# Fitting a minibinder to a Deinococcus TetR family regulator

A phenylalanine stands out on a largely helical face of this target, a TetR family transcriptional regulator from Deinococcus. The same face offers methionines and alanines, bordered by arginines. All structures and shifts in binding described here come from computation, with no measurement to confirm them.

Target sequence: MMTRTITDLASDTRSINHTNGWGTDFTPEQIPTFLALIHSEITEAHQERSRAKRARELGDVIVRALDLCELIRPGLIGNFLTTLEHRRPPLPTRLRVRWSRNAHETQLHALTSAVLERYRKAPKDQPPEQTATQLVMDLAALIVMTNRVLLCEQPRGTTPTDLISGILDANRNRGYRHGGRRC

Starting 70-residue binder: MSSKEAIKIIDELEKEAKKVGEEFLEEYVKAAKEKMKKDLKNGKNPENFIDYFKFLKKVIDLVEAEKSQN

Structure prediction before any mutation:
């Protein structure tokens, strides 16, 4: 069975969000808003008690990160990631990650915040393409580490790509601005 | 930066990944090395991989730090 690439998932995400009215007039000044939404999804994952629901919220983190990558520079995420890792870590690792879940969620917030710091502190004389590359690199790292936590939470028999595809299918059916949401 | 230098850099990253002791990370860097070798053989500029090396190093360091939190 073929595994969808990160580039395909990111392109789908952007297309669906564009159709739903999200990010249609994007400017770089909106990056902090999109990062705040990523922080919100990480917090939602933290608050979920069910492993399956936590995995779904972590999938939303990845979807939002992919979307932001495409807003910054379409296709650039493909320079860092080809596919999401699907192999579940060994049981001892999965238990360790779930046991230290607060620490891992704090790490995801820190990675999200690092994107903001990169955005805020980019040298004024740095070429814009270099800043875009650095931002997408930081988001790629967030995606990798989020996927690692997701693989430790997710039920057997499902892959991260399947989970994300399901999220995208659901978002495809939500209508404009998800029925009137502000952001 | 030459193709030979690029191969040396990713070989060092593979050694670093192996020391972390996470199988997925070692395999991830090994797969990246094989892909890079194909790209270099097909004429891609080795300087195109500089940002990718920074990314791999970042991931290696993040996994190492995460593992040390137990």
């Amino acid at each position: 069975m073929m595994t969808r690439t990160i580039t395909d998932l990111a392109s789908d995400t952007r297309s669906i969000n564009h159709t739903n009215g999200w990010g249609t007039d994007f400017t770089p000044e909106q990056i902090p808003t999109f990062l705040a939404l990523i922080h919100s999804e990480i917090t939602e994952a933290h608050q979920e008690r069910s492993r399956a629901k936590r995995a779904r919220e972590l999938g939303d983190v990845i979807v939002r990160a992919l979307d932001l990558c495409e807003l910054i520079r379409p296709g650039l995420i493909g320079n860092f990631l080809t596919t999401l890792e699907h192999r579940r870590p060994p049981l001892p690792t999965r238990l360790r990650v779930r046991w230290s879940r607060n620490a891992h969620e704090t790490q995801l917030h820190a990675l999200t915040s690092a994107v903001l710091e990169r955005y805020r502190k980019a040298p004024k004389d740095q070429p814009p393409e270099q800043t875009a590359t650095q931002l997408v690199m930081d988001l790629a790292a967030l995606i990798v580490m989020t996927n690692r936590v997701l693989l430790c939470e997710q039920p057997r028999g499902t892959t991260p790509t399947d989970l994300i595809s399901g999220i995208l299918d659901a978002n495809r059916n939500r209508g404009y601005r998800h029925g009137g949401r502000r952001c | 930066m030459s193709s030979k230098e690029a191969i040396k850099i990713i070989d060092e990253l593979e050694k670093e990944a192996k020391k972390v002791g996470e199988e997925f990370l070692e395999e991830y860097v090994k797969a990246a090395k094989e892909k890079m070798k194909k790209d270099l053989k097909n004429g891609k500029n080795p300087e195109n991989f500089i940002d990718y090396f920074k990314f791999l190093k970042k991931v290696i360091d993040l996994v190492e730090a995460e593992k040390s939190q137990n």

That phenylalanine is the target's F80. The binder lays its third helix across the site, with its second helix alongside. Below, changed residues are always the binder's, and the partners they touch are the target's. Each variant is built on, and compared with, the best design so far.

## Along the third helix

The first variant is E27→R/K58→R. E27 forms a salt bridge with R87, while K58 pairs with D138 and rests on A141. Predicted affinity is about the same, and neither change is kept. R27 finds E85 but lies near the like charge of R87, which may cancel the benefit. R58 preserves the bridge to D138.

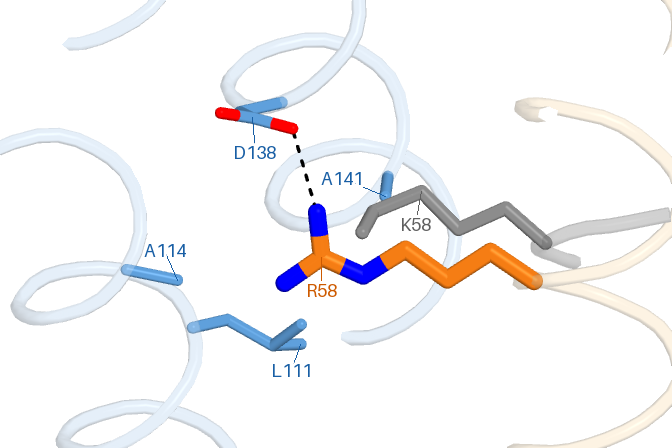
K58→R near target L111, D138 and A141, with the old side chain gray, the new one orange and target residues blue. The close-ups each come from a single predicted structure, whose polar contacts are dashed; only those that persist from model to model count as bonds in the text.

K58→Q/L62→F alters that same lysine and a leucine lying against L111 and M145. Computed binding falls sharply. Q58 has a hydrogen bond to D138 in place of the salt bridge, and F62 loses M145. Either loss could matter.

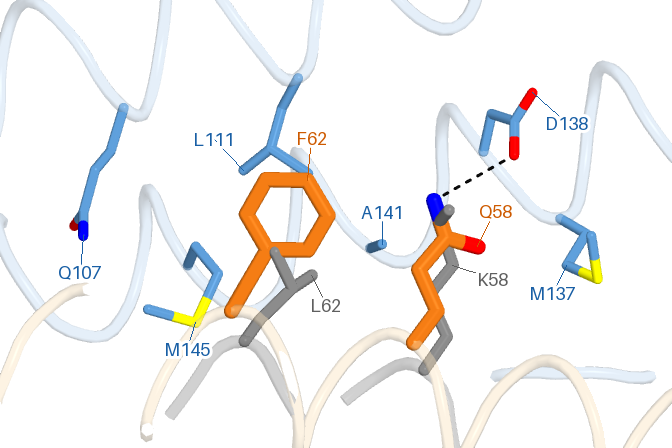
K58→Q/L62→F among target L111, D138, A141 and M145.

In Y28→I/L62→F, the leucine is replaced along with a tyrosine that hydrogen-bonds to the backbone of F80. This is a far poorer predicted binder. I28 touches V144 instead, and F62 leaves L111 for H104 and Q107 while keeping M145. Phenylalanine is suspect here, as neither variant lets it hold both of leucine's partners, but it is never tested alone.

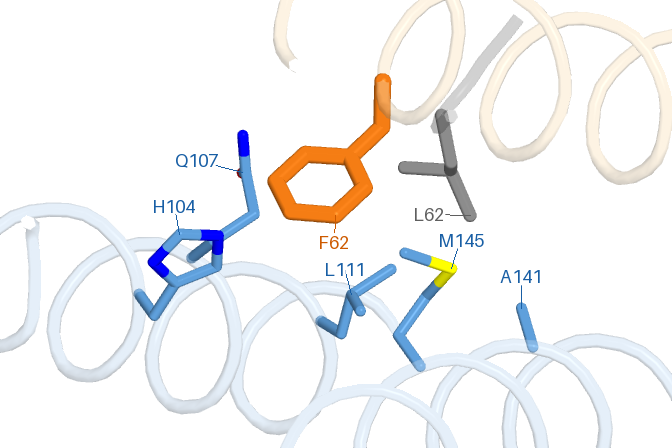
L62→F beside target H104, Q107, L111 and M145.

D51→S/K58→H replaces an aspartate set against F80, T133 and M137, plus the lysine paired with D138. The variant ranks worse. S51 retains only F80, and H58 merely grazes L111 and A141. Shorter side chains probably leave this stretch less well covered, and the salt bridge is gone.

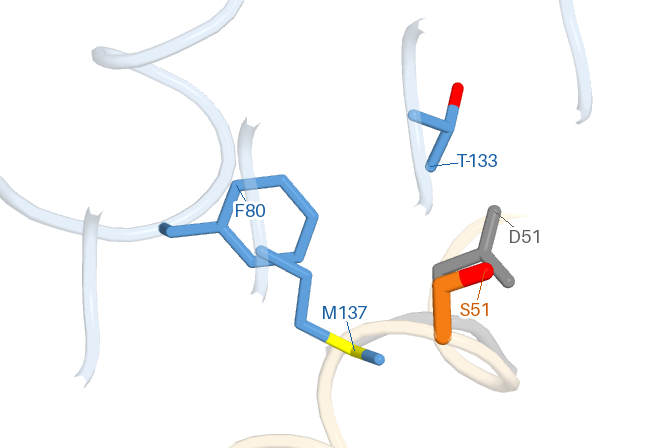
D51→S with target F80, T133 and M137.

## The surface around target H104

Next comes K35→L/E66→G. K35 has no stable partner, whereas E66 bridges to R96 and R148 and hydrogen-bonds to H104. By the model, the variant is much less likely to bind. It has no reliable placement, so new contacts cannot be read. Glycine removes the side chain and tends to loosen a helix, though L35 may share the blame.

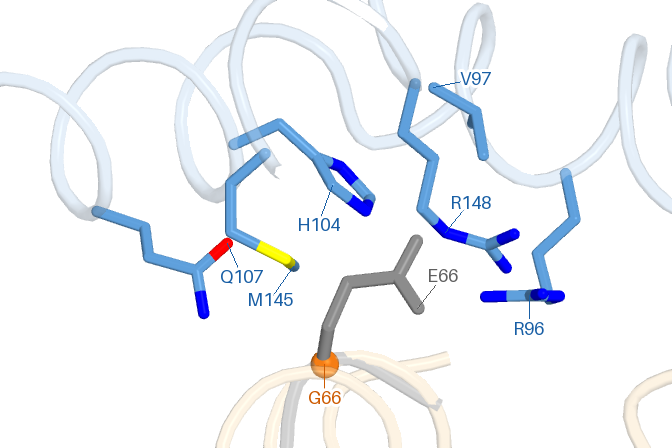
E66→G, overlaid on the earlier design's pose, near target R96, H104 and R148.

Y52→F/E66→F exchanges a tyrosine resting on F80 and the same bridging glutamate. Predicted affinity is higher, and this becomes the best design so far. F52 stays on F80, while F66 gives up the salt bridges to lie against A103, H104 and Q107. Covering that surface with a ring may be worth more than exposed charge pairs, which compete with water, but the credit cannot be divided between the changes. Elsewhere, binder K35 now reaches T82, and binder K58 reaches M137.

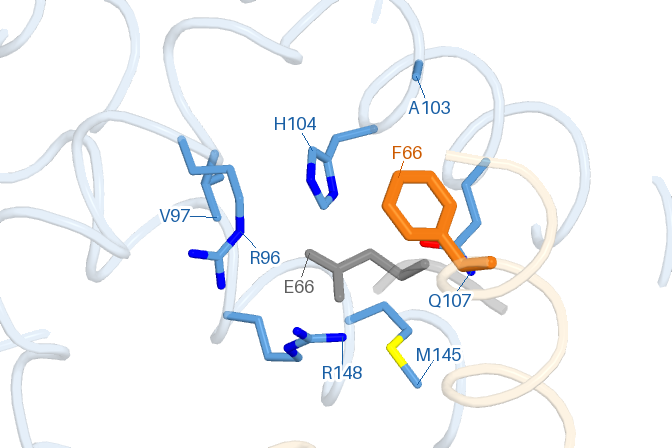
E66→F with target R96, A103, H104, Q107 and R148.

D51→F/F66→E puts a ring where aspartate touches F80 and T133, and returns glutamate to the spot facing A103, H104 and Q107. It ranks far worse. E66 recovers its salt bridges and F51 adds Q130 and Q134, but binder K54 and K58 both lose M137. The result fits a preference for phenylalanine at 66, although F51 could also be responsible.

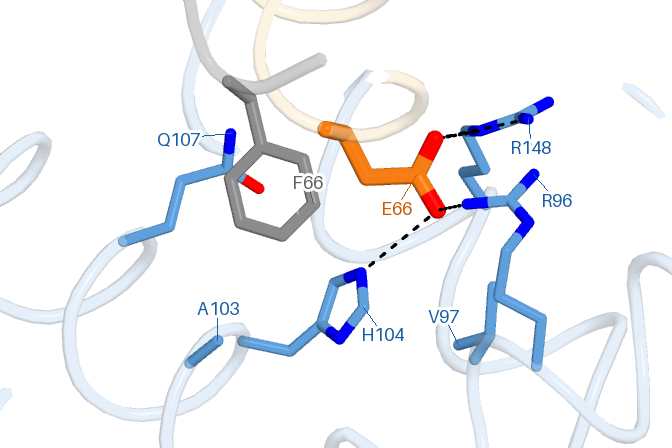
F66→E with target R96, H104, Q107 and R148.

With D51→F/L62→W, aromatics replace that aspartate and L62, whose remaining partner is L111. Computed binding drops steeply. F51 keeps the aspartate's partners and W62 adds A110, yet binder F66 loses A103 and both lysines again leave M137. The added bulk may keep neighbouring residues from settling.

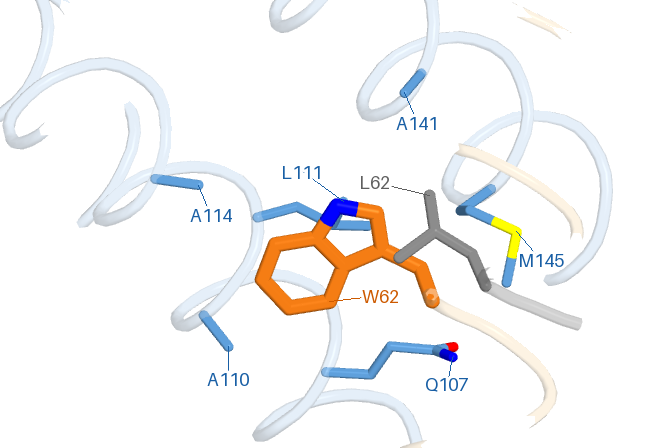
L62→W beside target Q107, A110, L111 and M145.

E27→S/F66→V shortens the glutamate paired with R87 and the phenylalanine lying over H104. The result is a much poorer predicted binder. The binder shifts, S27 makes only a hydrogen bond to R87, and V66 keeps H104 and Q107 but trades A103 for M145. Valine covers less surface and suits helices less well, which may add to the cost of the lost salt bridge.

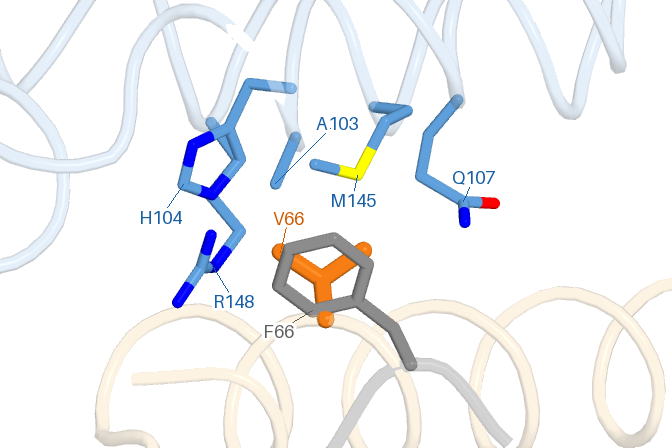
F66→V with target A103, H104, Q107 and M145.

## The arginine rim and the flanking contacts

F24→Y/E27→G changes a ring resting on R148 and the glutamate bridging to R87. Predicted affinity is lower. Y24 gains partners, including L151 and a hydrogen bond to the backbone of V144, while G27 reaches R87 only through its own backbone. Losing the charge pair and placing glycine in a helix may outweigh those gains.

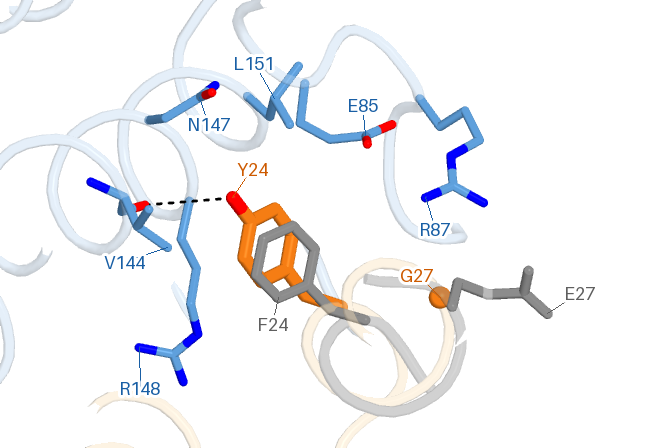
F24→Y/E27→G near target E85, R87, V144, R148 and L151.

In E22→Q/F52→A, the glutamate being replaced now only brushes R96 and R148, and the phenylalanine sits on F80. This variant ranks far worse. Q22 hydrogen-bonds to R148, but A52 scarcely reaches N79 or F80. Lost aromatic packing is a plausible cause, though removing a negative charge near arginines could also hurt.

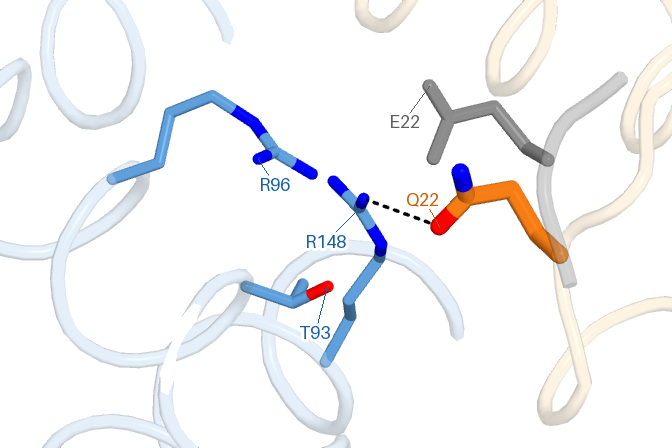
E22→Q near target T93, R96 and R148.

K35→L/F66→T replaces the lysine on T82 and the ring on A103, H104 and Q107. The model makes binding much less likely, and it finds no dependable arrangement for the pair. Small, polar threonine is probably a weak substitute for the ring. However, both variants that cannot be placed carry L35, so position 66 may not be the cause.

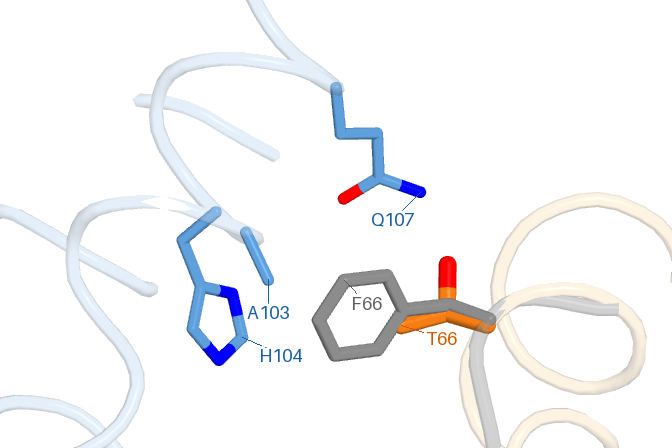
F66→T, overlaid on the earlier design's pose, beside target A103, H104 and Q107.

## The nonpolar strip from target F80 to L111

D51→L/L62→Y revisits the aspartate on F80 and T133 and the leucine on L111. Computed binding is essentially level, and the changes are not carried forward. L51 keeps only T133, while Y62 holds L111 and hydrogen-bonds to the backbone of Q107. A ring can therefore be accommodated at 62, perhaps because this one has a hydroxyl to anchor it.

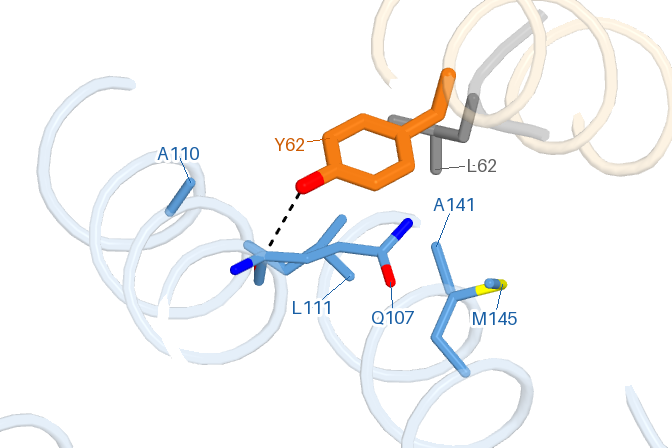
L62→Y with target Q107, A110, L111 and M145.

F55→Y/V63→E alters a phenylalanine nestled among F80, L81, M137, A140 and A141, and a valine on M145. Predicted affinity is far lower. The binder slides, Y55 loses L81, and E63 leaves M145 to pair with R148. Both changes bring polar groups to nonpolar surface, where shedding water is probably costly.

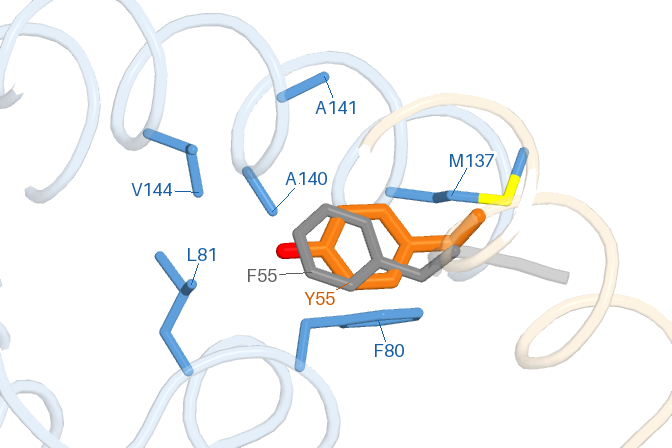
F55→Y among target F80, L81, M137, A140 and A141.

E23→R/F55→S changes the same phenylalanine and a glutamate that just skims P90. It ranks much worse. The binder adopts a different pose, with R23 lacking a stable partner and S55 only grazing R118. Serine cannot fill the space the ring occupied, so the likely explanation is a lost anchor.

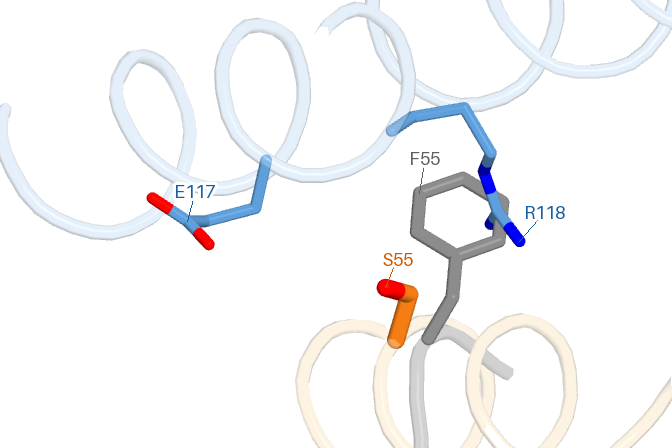
F55→S, with the old binder overlaid on the new pose, near target E117 and R118.

E23→D/L62→I shortens the glutamate near P90 and reshapes the leucine on L111. This is a better predicted binder, and both changes are kept. D23 makes no lasting contact, while I62 touches both L111 and M145. Isoleucine's branching may suit the space between them, although an indirect contribution from D23 cannot be excluded.

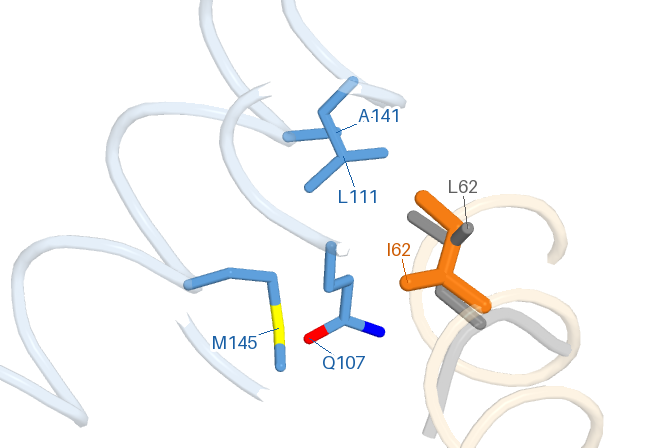
L62→I with target Q107, L111, A141 and M145.

## The assembled interface

The best design overall carries E23→D/Y52→F/L62→I/E66→F. Its predicted binding is far better than that of the starting design, and its interface is modelled with confidence.

Final sequence: MSSKEAIKIIDELEKEAKKVGEDFLEEYVKAAKEKMKKDLKNGKNPENFIDFFKFLKKVIDIVEAFKSQN

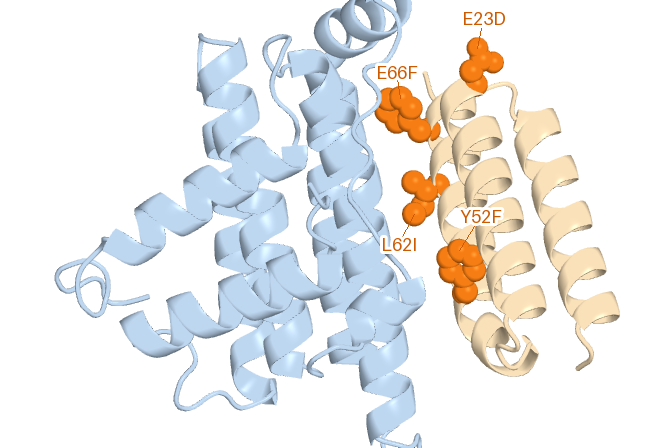
The final complex, with the target pale blue, the binder pale orange and side chains that differ from the start as orange spheres.

## What this target wants

The predictions favor a largely nonpolar face on the binder's third helix. Phenylalanine at 55 sits among target F80, L81, M137, A140 and A141, with another at 52 against F80 and a third at 66 over A103, H104 and Q107. Between them, isoleucine at 62 spans target L111 and M145, and valine at 63 also covers M145.

Around that core, the model favors keeping a long positive side chain at binder position 58 for target D138. Binder D51 stays against target F80 and T133, while binder E22 and F24 meet the arginine rim.

The predictions argue against small or polar replacements at 55 and 66, alanine at 52, a charge at 63, phenylalanine at 51 or 62, tryptophan at 62, leucine at 35 and glycine within the helices. Because every variant pairs two changes, these preferences remain inferences about any single position.